# Antibody Fv mutants against KhpA

The target is the RNA-binding protein KhpA from Chloroflexota.

Target sequence: MEELIRYLAESLVEQPDRVRVYTKETRHETIIKLRVAQQDVGRVVGRNGRVANAMRALLEVAARNHRKPVLLEID

Starting Fv, with heavy chain (HC) and light chain (LC) each numbered sequentially: VH: QVQLVQSGAEVKKPGASVKVSCKASGYTFTDYKANWVRQAPGQGLEWMGDILFPFNYKQYDKKFQGRVTMTRDTSISTAYMELSRLRSDDTAVYYCARDDVGGGTIGGMDVWGQGTTVTVSS VL: DIQMTQSPSFLSASVGDRVTITCRASQGIDNTLAWYQQKPEKAPKRLIYAADNLDSGVPSRFSGSGSGTEFTLTISSLQPEDFATYYCQQLQDPPYTFGQGTKLEIK

Predicted starting complex, target first:
Amino acid sequence: MEELIRYLAESLVEQPDRVRVYTKETRHETIIKLRVAQQDVGRVVGRNGRVANAMRALLEVAARNHRKPVLLEID
Amino acid sequence: QVQLVQSGAEVKKPGASVKVSCKASGYTFTDYKANWVRQAPGQGLEWMGDILFPFNYKQYDKKFQGRVTMTRDTSISTAYMELSRLRSDDTAVYYCARDDVGGGTIGGMDVWGQGTTVTVSS
Amino acid sequence: DIQMTQSPSFLSASVGDRVTITCRASQGIDNTLAWYQQKPEKAPKRLIYAADNLDSGVPSRFSGSGSGTEFTLTISSLQPEDFATYYCQQLQDPPYTFGQGTKLEIK
């Protein structure tokens, strides 16, 4: 799941070496957190979240057997 | 039915902060975003920023950068806007309004809260 | 930032008149424009989205047109309840700016 988000983000940004992806586990949720260079945030979010929403859709497919809901946060 | 209900009117002194709440009902909160729009007495509409609920991603108009914080609590379907270091020209009605996230066509704000009057008086 | 300029700022017309309000963007916004109606002491209400799509429950006398930088809102036969202020908003790029408003008064 982290590898999917890292791959997508590195393909979208101008500074792939500044892409950071990490996982936060809570009692109820697994949260994939994506950080990119500030100038690249617009590329991974997209207009009105369109790009981020596409990444969320792919993550949901990849995580269909995961026991907790898997969420994507960006910053 | 789809509805946004805002917190009540506030009277503040210059230098204080205000936090306005916006509780959503009748729809899936995490499929949307909240916009915050204000209107000073006798003036037009002014977009302040938005928060994309599924991603916890915020965008602020640069005139409010550093003074505004937009947050959400998904467990109670509520968005918040906090404006700090208030001054008299922050006197306005503050609206929350929803919009879709991730659509191909951005339709704008189809549902608005009733507004929250914030008065800043010296 | 994308600036939105409405004209006229004030408009006085009679019941039954055809009314046209224009909105100009400082740069191309494709069709990412919404029109809102606001009556005194009320929240705005969306009338038109994506330049020319009529919102549910909005009377058919309202229509929108335009793309790129020039947009119009038309009321084909003005009614007394159409006394309000009208705003356009661009939704292309943040900040999602509004026009300054057009106050429509009924003679």

Every structure described here, and every gain or loss in binding, is a computational estimate rather than a measurement.

## The target's Arg47–Gly49 loop and its surroundings

The first mutant combines HC Lys33→Arg, HC Val101→Ser and LC Thr32→Asp, and its predicted affinity is far lower than that of the starting baseline. In the baseline, HC Lys33 hydrogen-bonds to target Asn48, while HC Val101 and LC Thr32 only graze the same loop. The mutant cannot be placed reliably on the target, so contacts cannot identify the cause.

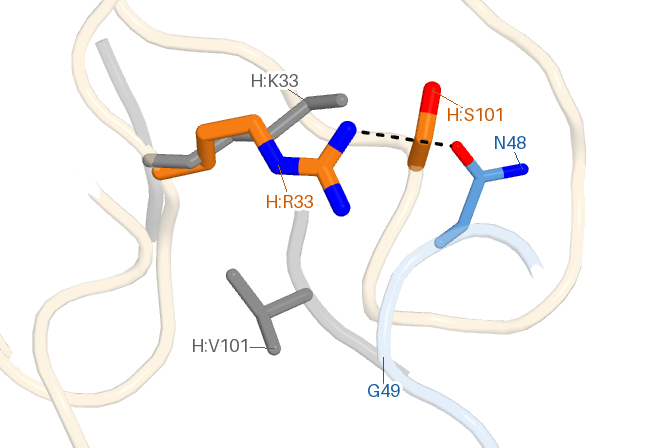
HC Lys33→Arg and Val101→Ser near target Asn48 and Gly49, with old side chains in gray, new ones in orange and target residues in blue. These views use one predicted model apiece and draw its polar contacts as dashes; only those that persist from model to model count as bonds in the text.

Together, HC Leu52→Phe, Gly102→Asp and Ile106→Ala are predicted to impair binding severely. Baseline HC Gly102 shares a backbone hydrogen bond with target Asn48, HC Ile106 rests against target Arg47 and Asn48, and HC Leu52 makes only slight contact. No dependable complex emerges, though crowding or lost packing around the loop is plausible.

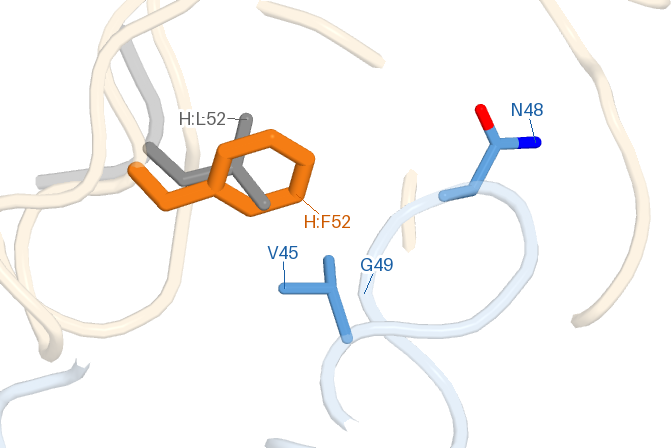
HC Leu52→Phe beside target Val45, Asn48 and Gly49.

Pairing HC Lys33→His with HC Phe55→Ile is computed to be strongly unfavorable. The original HC Phe55 lies against target helix residues Ala52, Asn53 and Arg56 and strand residue Leu72, and its backbone hydrogen-bonds to that of target Ile74. The mutant's placement is uncertain, and losing either the ring or the lysine's bond to target Asn48 could be responsible.

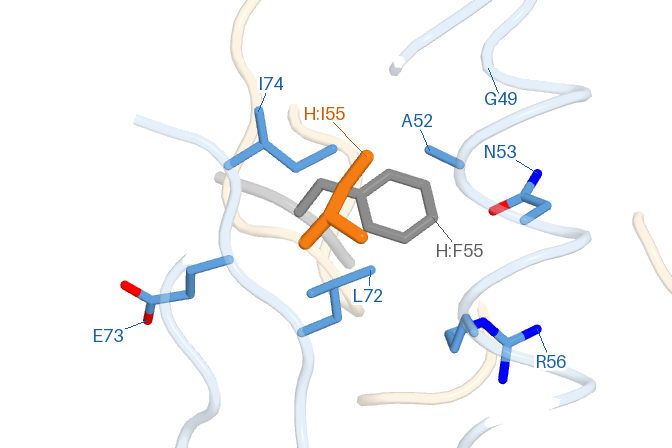
HC Phe55→Ile among target Ala52, Asn53, Arg56, Leu72 and Ile74.

## The heavy-chain loops across the helix and strand

With HC Tyr57→Val, Gly104→Glu and Gly107→Thr, predicted affinity is higher, and this mutant becomes the baseline. HC Val57 keeps the tyrosine's contact with target Val45 but gives up Val41. HC Glu104, like the glycine, only brushes target Arg50, although its charge is complementary, and HC position 107 has no steady contact either way.

Elsewhere, HC Thr74 gains packing against target Leu71. Target Arg47 gains a backbone hydrogen bond with LC Leu91, while losing a hydrogen bond with LC Gln92 and its packing with HC Ile106. No single mutation can take the credit.

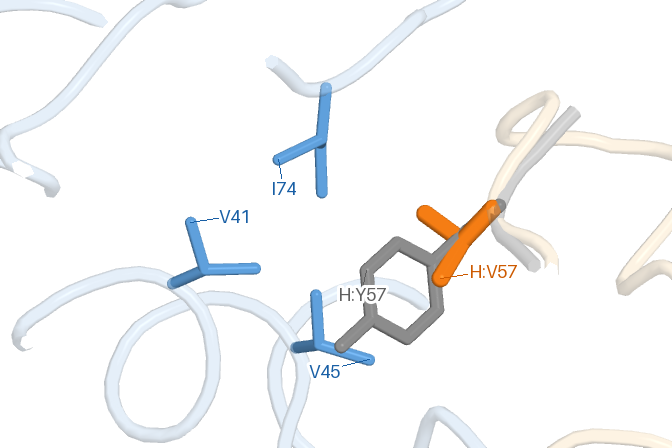
HC Tyr57→Val near target Val41, Val45 and Ile74.

HC Phe55→Gln alone makes predicted affinity far lower. No trustworthy bound structure results, but the single change isolates this position. A flexible, polar amide probably cannot replace the broad nonpolar ring between the target's helix and Leu72.

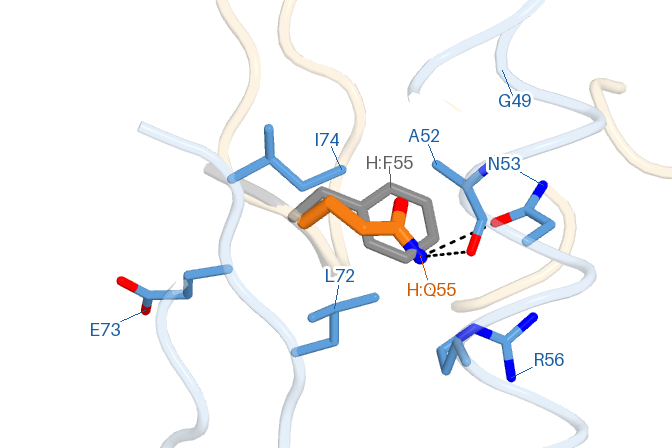
HC Phe55→Gln with target Ala52, Asn53, Arg56 and Leu72.

HC Lys33→Leu is predicted to impair binding greatly. Leucine is shorter and has no amino group to donate a hydrogen bond to target Asn48. That loss is the likely cause, although the mutant's own contacts are unresolved.

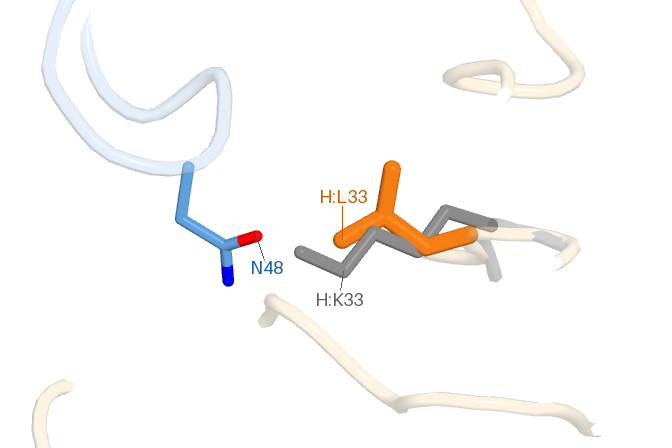
HC Lys33→Leu near target Asn48, with the mutant laid onto the baseline's pose.

The combination of HC Thr30→Asp, HC Pro54→Gly and LC Gln92→Asp is computed to be unfavorable. HC Asp30 retains the backbone hydrogen bond to target Arg56, but HC Gly54 loses the proline's packing there. LC Asp92 trades a backbone hydrogen bond to target Arg47 for a salt bridge, and HC Val57 reaches target Ile74. Meanwhile, HC Thr74 loses target Glu29 and Leu71, and HC Asp100 loses its backbone bond to target Asn48. These losses may outweigh the new charge pair.

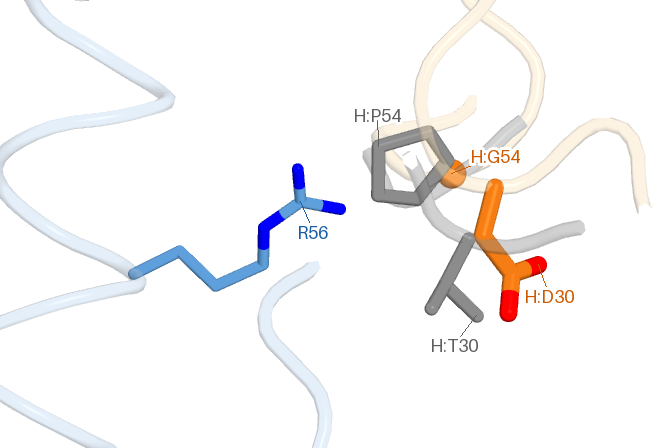
HC Pro54→Gly and Thr30→Asp beside target Arg56.

For HC Phe55→His, predicted affinity is much lower. Histidine keeps an aromatic ring but is smaller and more polar, and the complex is not reliably modelled. Read alongside glutamine, this suggests that the surface around target Ala52 and Leu72 needs hydrophobic bulk as well as a flat shape.

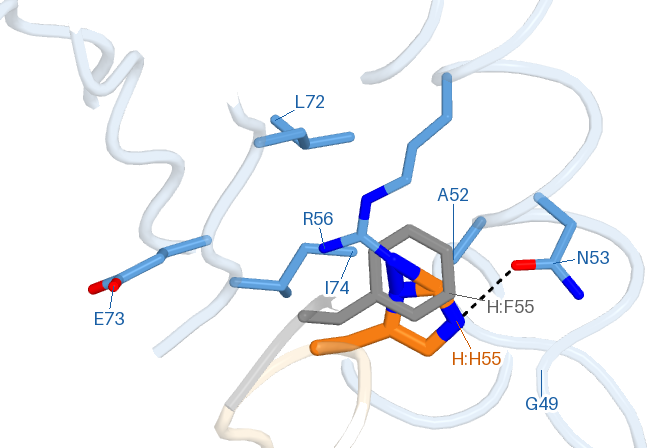
HC Phe55→His among target Ala52, Asn53, Arg56 and Leu72.

HC Val57→Met with HC Ile106→Leu is computed to be highly unfavorable. In the baseline, these residues sit against target Val45 and Asn48, respectively. Both replacements stay hydrophobic but lose branching next to the backbone, so shape may matter. Without a credible bound structure or separate mutants, neither can be singled out.

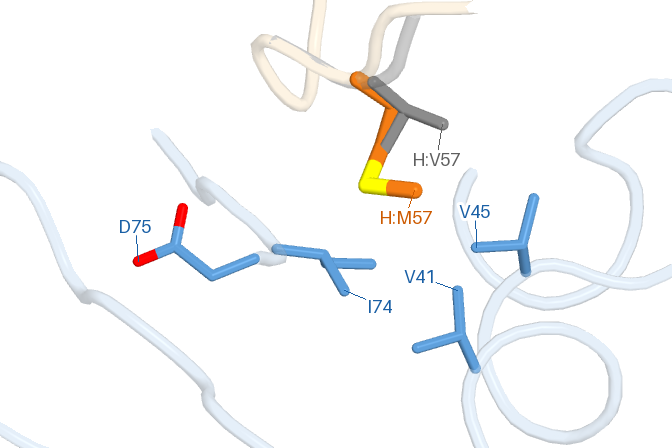
HC Val57→Met near target Val41, Val45, Ile74 and Asp75.

## CDR-H3 beside target Asn48

HC Gly103→Glu is predicted to improve binding and is carried forward. The glycine only skims target Asn48 and Arg50, whereas the glutamate makes a backbone hydrogen bond to Asn48. Replacing a flexible glycine may steady the loop, and a negative charge may suit the nearby target arginines, although no salt bridge is modelled for this residue.

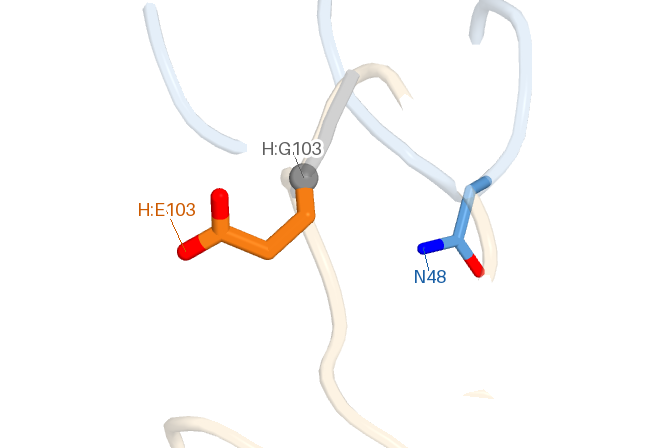
HC Gly103→Glu beside target Asn48.

## Around target Arg56 and Glu73

The double mutation HC Phe53→Leu and Pro54→Gly is computed to be favorable, and both changes join the baseline. Neither residue at HC position 53 has a steady target contact. HC Gly54 gives up packing against target Arg56 and only grazes Arg56, Leu72 and Glu73, so the contacts do not explain the gain. The same glycine appeared in an unfavorable mutant earlier, which cautions against crediting it alone.

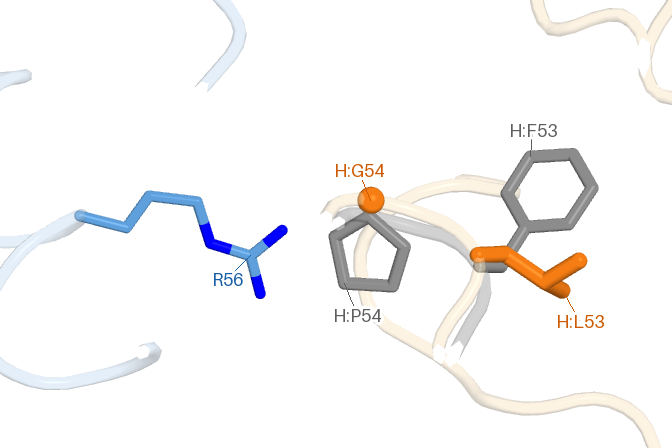
HC Pro54→Gly and Phe53→Leu with target Arg56.

Predicted affinity is far lower with HC Asp31→Glu, Leu52→Glu and Glu103→Asp. Baseline HC Asp31 forms a salt bridge with target Arg56, HC Leu52 lightly touches target Val45 and Gly49, and HC Glu103 bonds to target Asn48. The mutant's binding geometry is unresolved. Altered side-chain reach or a charge beside nonpolar Val45 could each be costly.

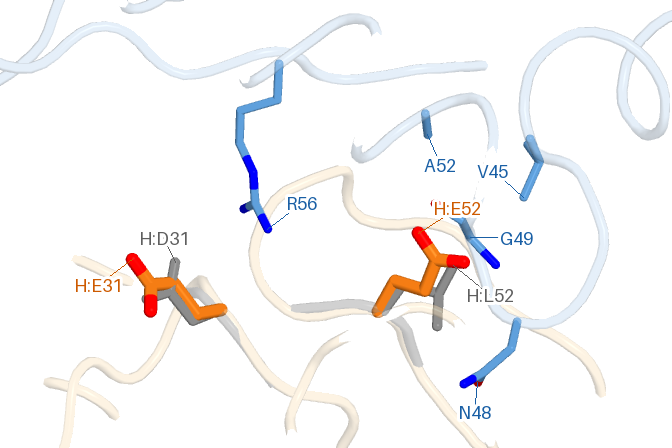
HC Leu52→Glu and Asp31→Glu near target Val45, Gly49 and Arg56, with the mutant laid onto the baseline's pose.

On its own, HC Asn56→Leu is predicted to impair binding. Both side chains lie against target Glu73, but the mutant loses the contact between HC Thr74 and target Leu71. A polar amide is plausibly a better neighbor for the glutamate, and leucine may also shift the antibody along the strand.

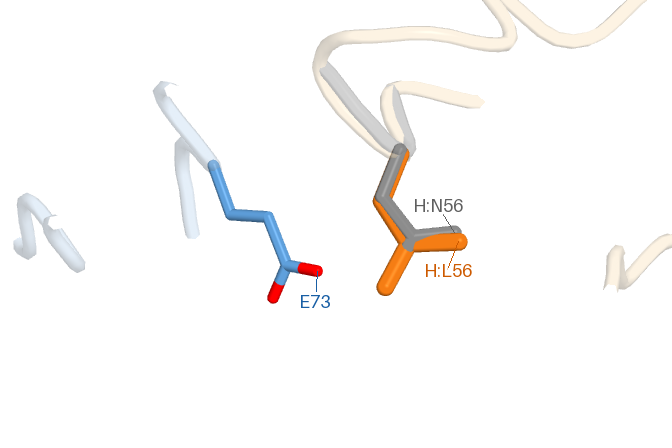
HC Asn56→Leu beside target Glu73.

Combining HC Gly54→Leu, HC Ile106→Asn and LC Gln92→Asp is computed to be very unfavorable. Each new residue finds a target partner: HC Leu54 rests on Arg56, HC Asn106 replaces packing on Asn48 with a hydrogen bond, and LC Asp92 again forms a salt bridge with Arg47. HC Leu52 also gains contact with target Asn48. However, HC Thr30 and Asp31 lose their bonds to target Arg56, and HC Thr74 leaves target Leu71. The new contacts may displace more valuable ones.

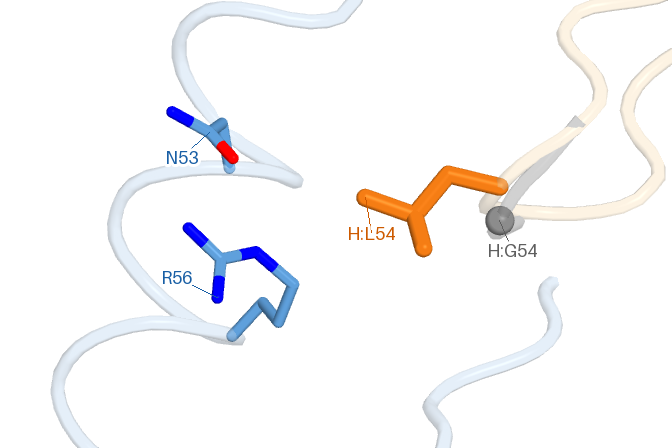
HC Gly54→Leu near target Asn53 and Arg56.

The mutant carrying HC Thr30→Gln, Gly54→Pro and Phe55→Leu has much lower predicted affinity. HC Pro54 restores packing against target Arg56, but HC Gln30 loses the backbone hydrogen bond to it. HC Leu55 keeps target Ala52, Leu72 and the backbone bond to Ile74, yet no longer covers Asn53 or Arg56. HC Glu104 gains packing with target Arg50, while HC Thr74 loses target Leu71. A poorer hold on the helix is a plausible cause, though the mutations are not separated.

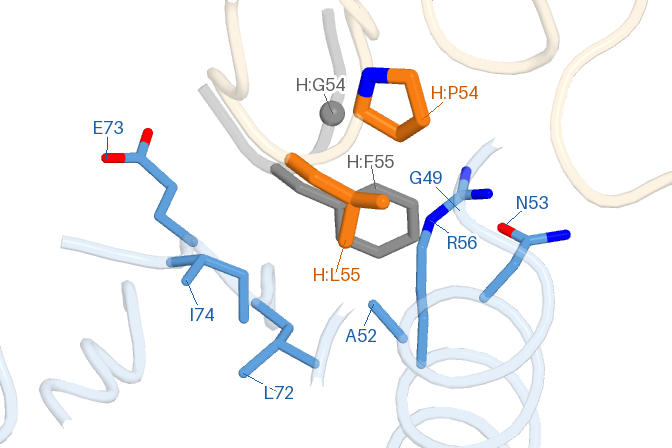
HC Phe55→Leu and Gly54→Pro among target Ala52, Asn53, Arg56, Leu72 and Ile74.

## The whole interface

The best design overall carries HC Phe53→Leu, Pro54→Gly, Tyr57→Val, Gly103→Glu, Gly104→Glu and Gly107→Thr, with the LC unchanged. Its predicted affinity is far higher than the starting design's, and its interface is modelled with confidence.

Final sequences: VH: QVQLVQSGAEVKKPGASVKVSCKASGYTFTDYKANWVRQAPGQGLEWMGDILLGFNVKQYDKKFQGRVTMTRDTSISTAYMELSRLRSDDTAVYYCARDDVGEETITGMDVWGQGTTVTVSS VL: DIQMTQSPSFLSASVGDRVTITCRASQGIDNTLAWYQQKPEKAPKRLIYAADNLDSGVPSRFSGSGSGTEFTLTISSLQPEDFATYYCQQLQDPPYTFGQGTKLEIK

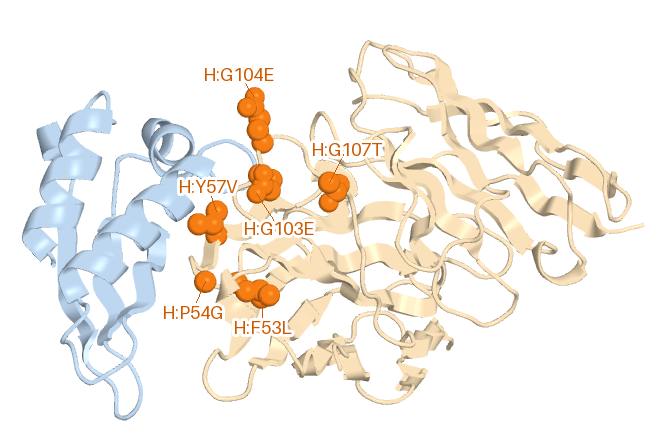
The final complex, with the target in pale blue, the binder in pale orange and side chains that differ from the start as orange spheres.

Across the target's helix and strand, the predictions favor a large, nonpolar aromatic ring at HC Phe55, followed by polar HC Asn56. Compact HC Val57 fits against target Val45 and Ile74, though it was only introduced in combination. HC Thr30 and acidic HC Asp31 hold target Arg56. The framework contributes too: HC Arg72 pairs with target Glu73, and HC Thr74 meets target Glu29 and Leu71.

At target Asn48, the predictions favor a long hydrogen-bond donor, HC Lys33, and glutamate over glycine at HC position 103. Backbone bonds from HC Asp100, Gly102 and Glu103 and packing from HC Ile106 surround that asparagine, while HC Val101 covers target Gly49. Acidic HC Glu104 forms a salt bridge with target Arg50 in the final model and joins LC Leu91 and Gln92 in backbone bonds to target Arg47.

The predictions argue most directly against polar replacements for HC Phe55 and against leucine at HC position 33 or 56. More tentatively, they disfavor added bulk at HC positions 54 and 57, and new salt bridges that come at the expense of existing contacts with target Asn48, Arg56 or Leu71.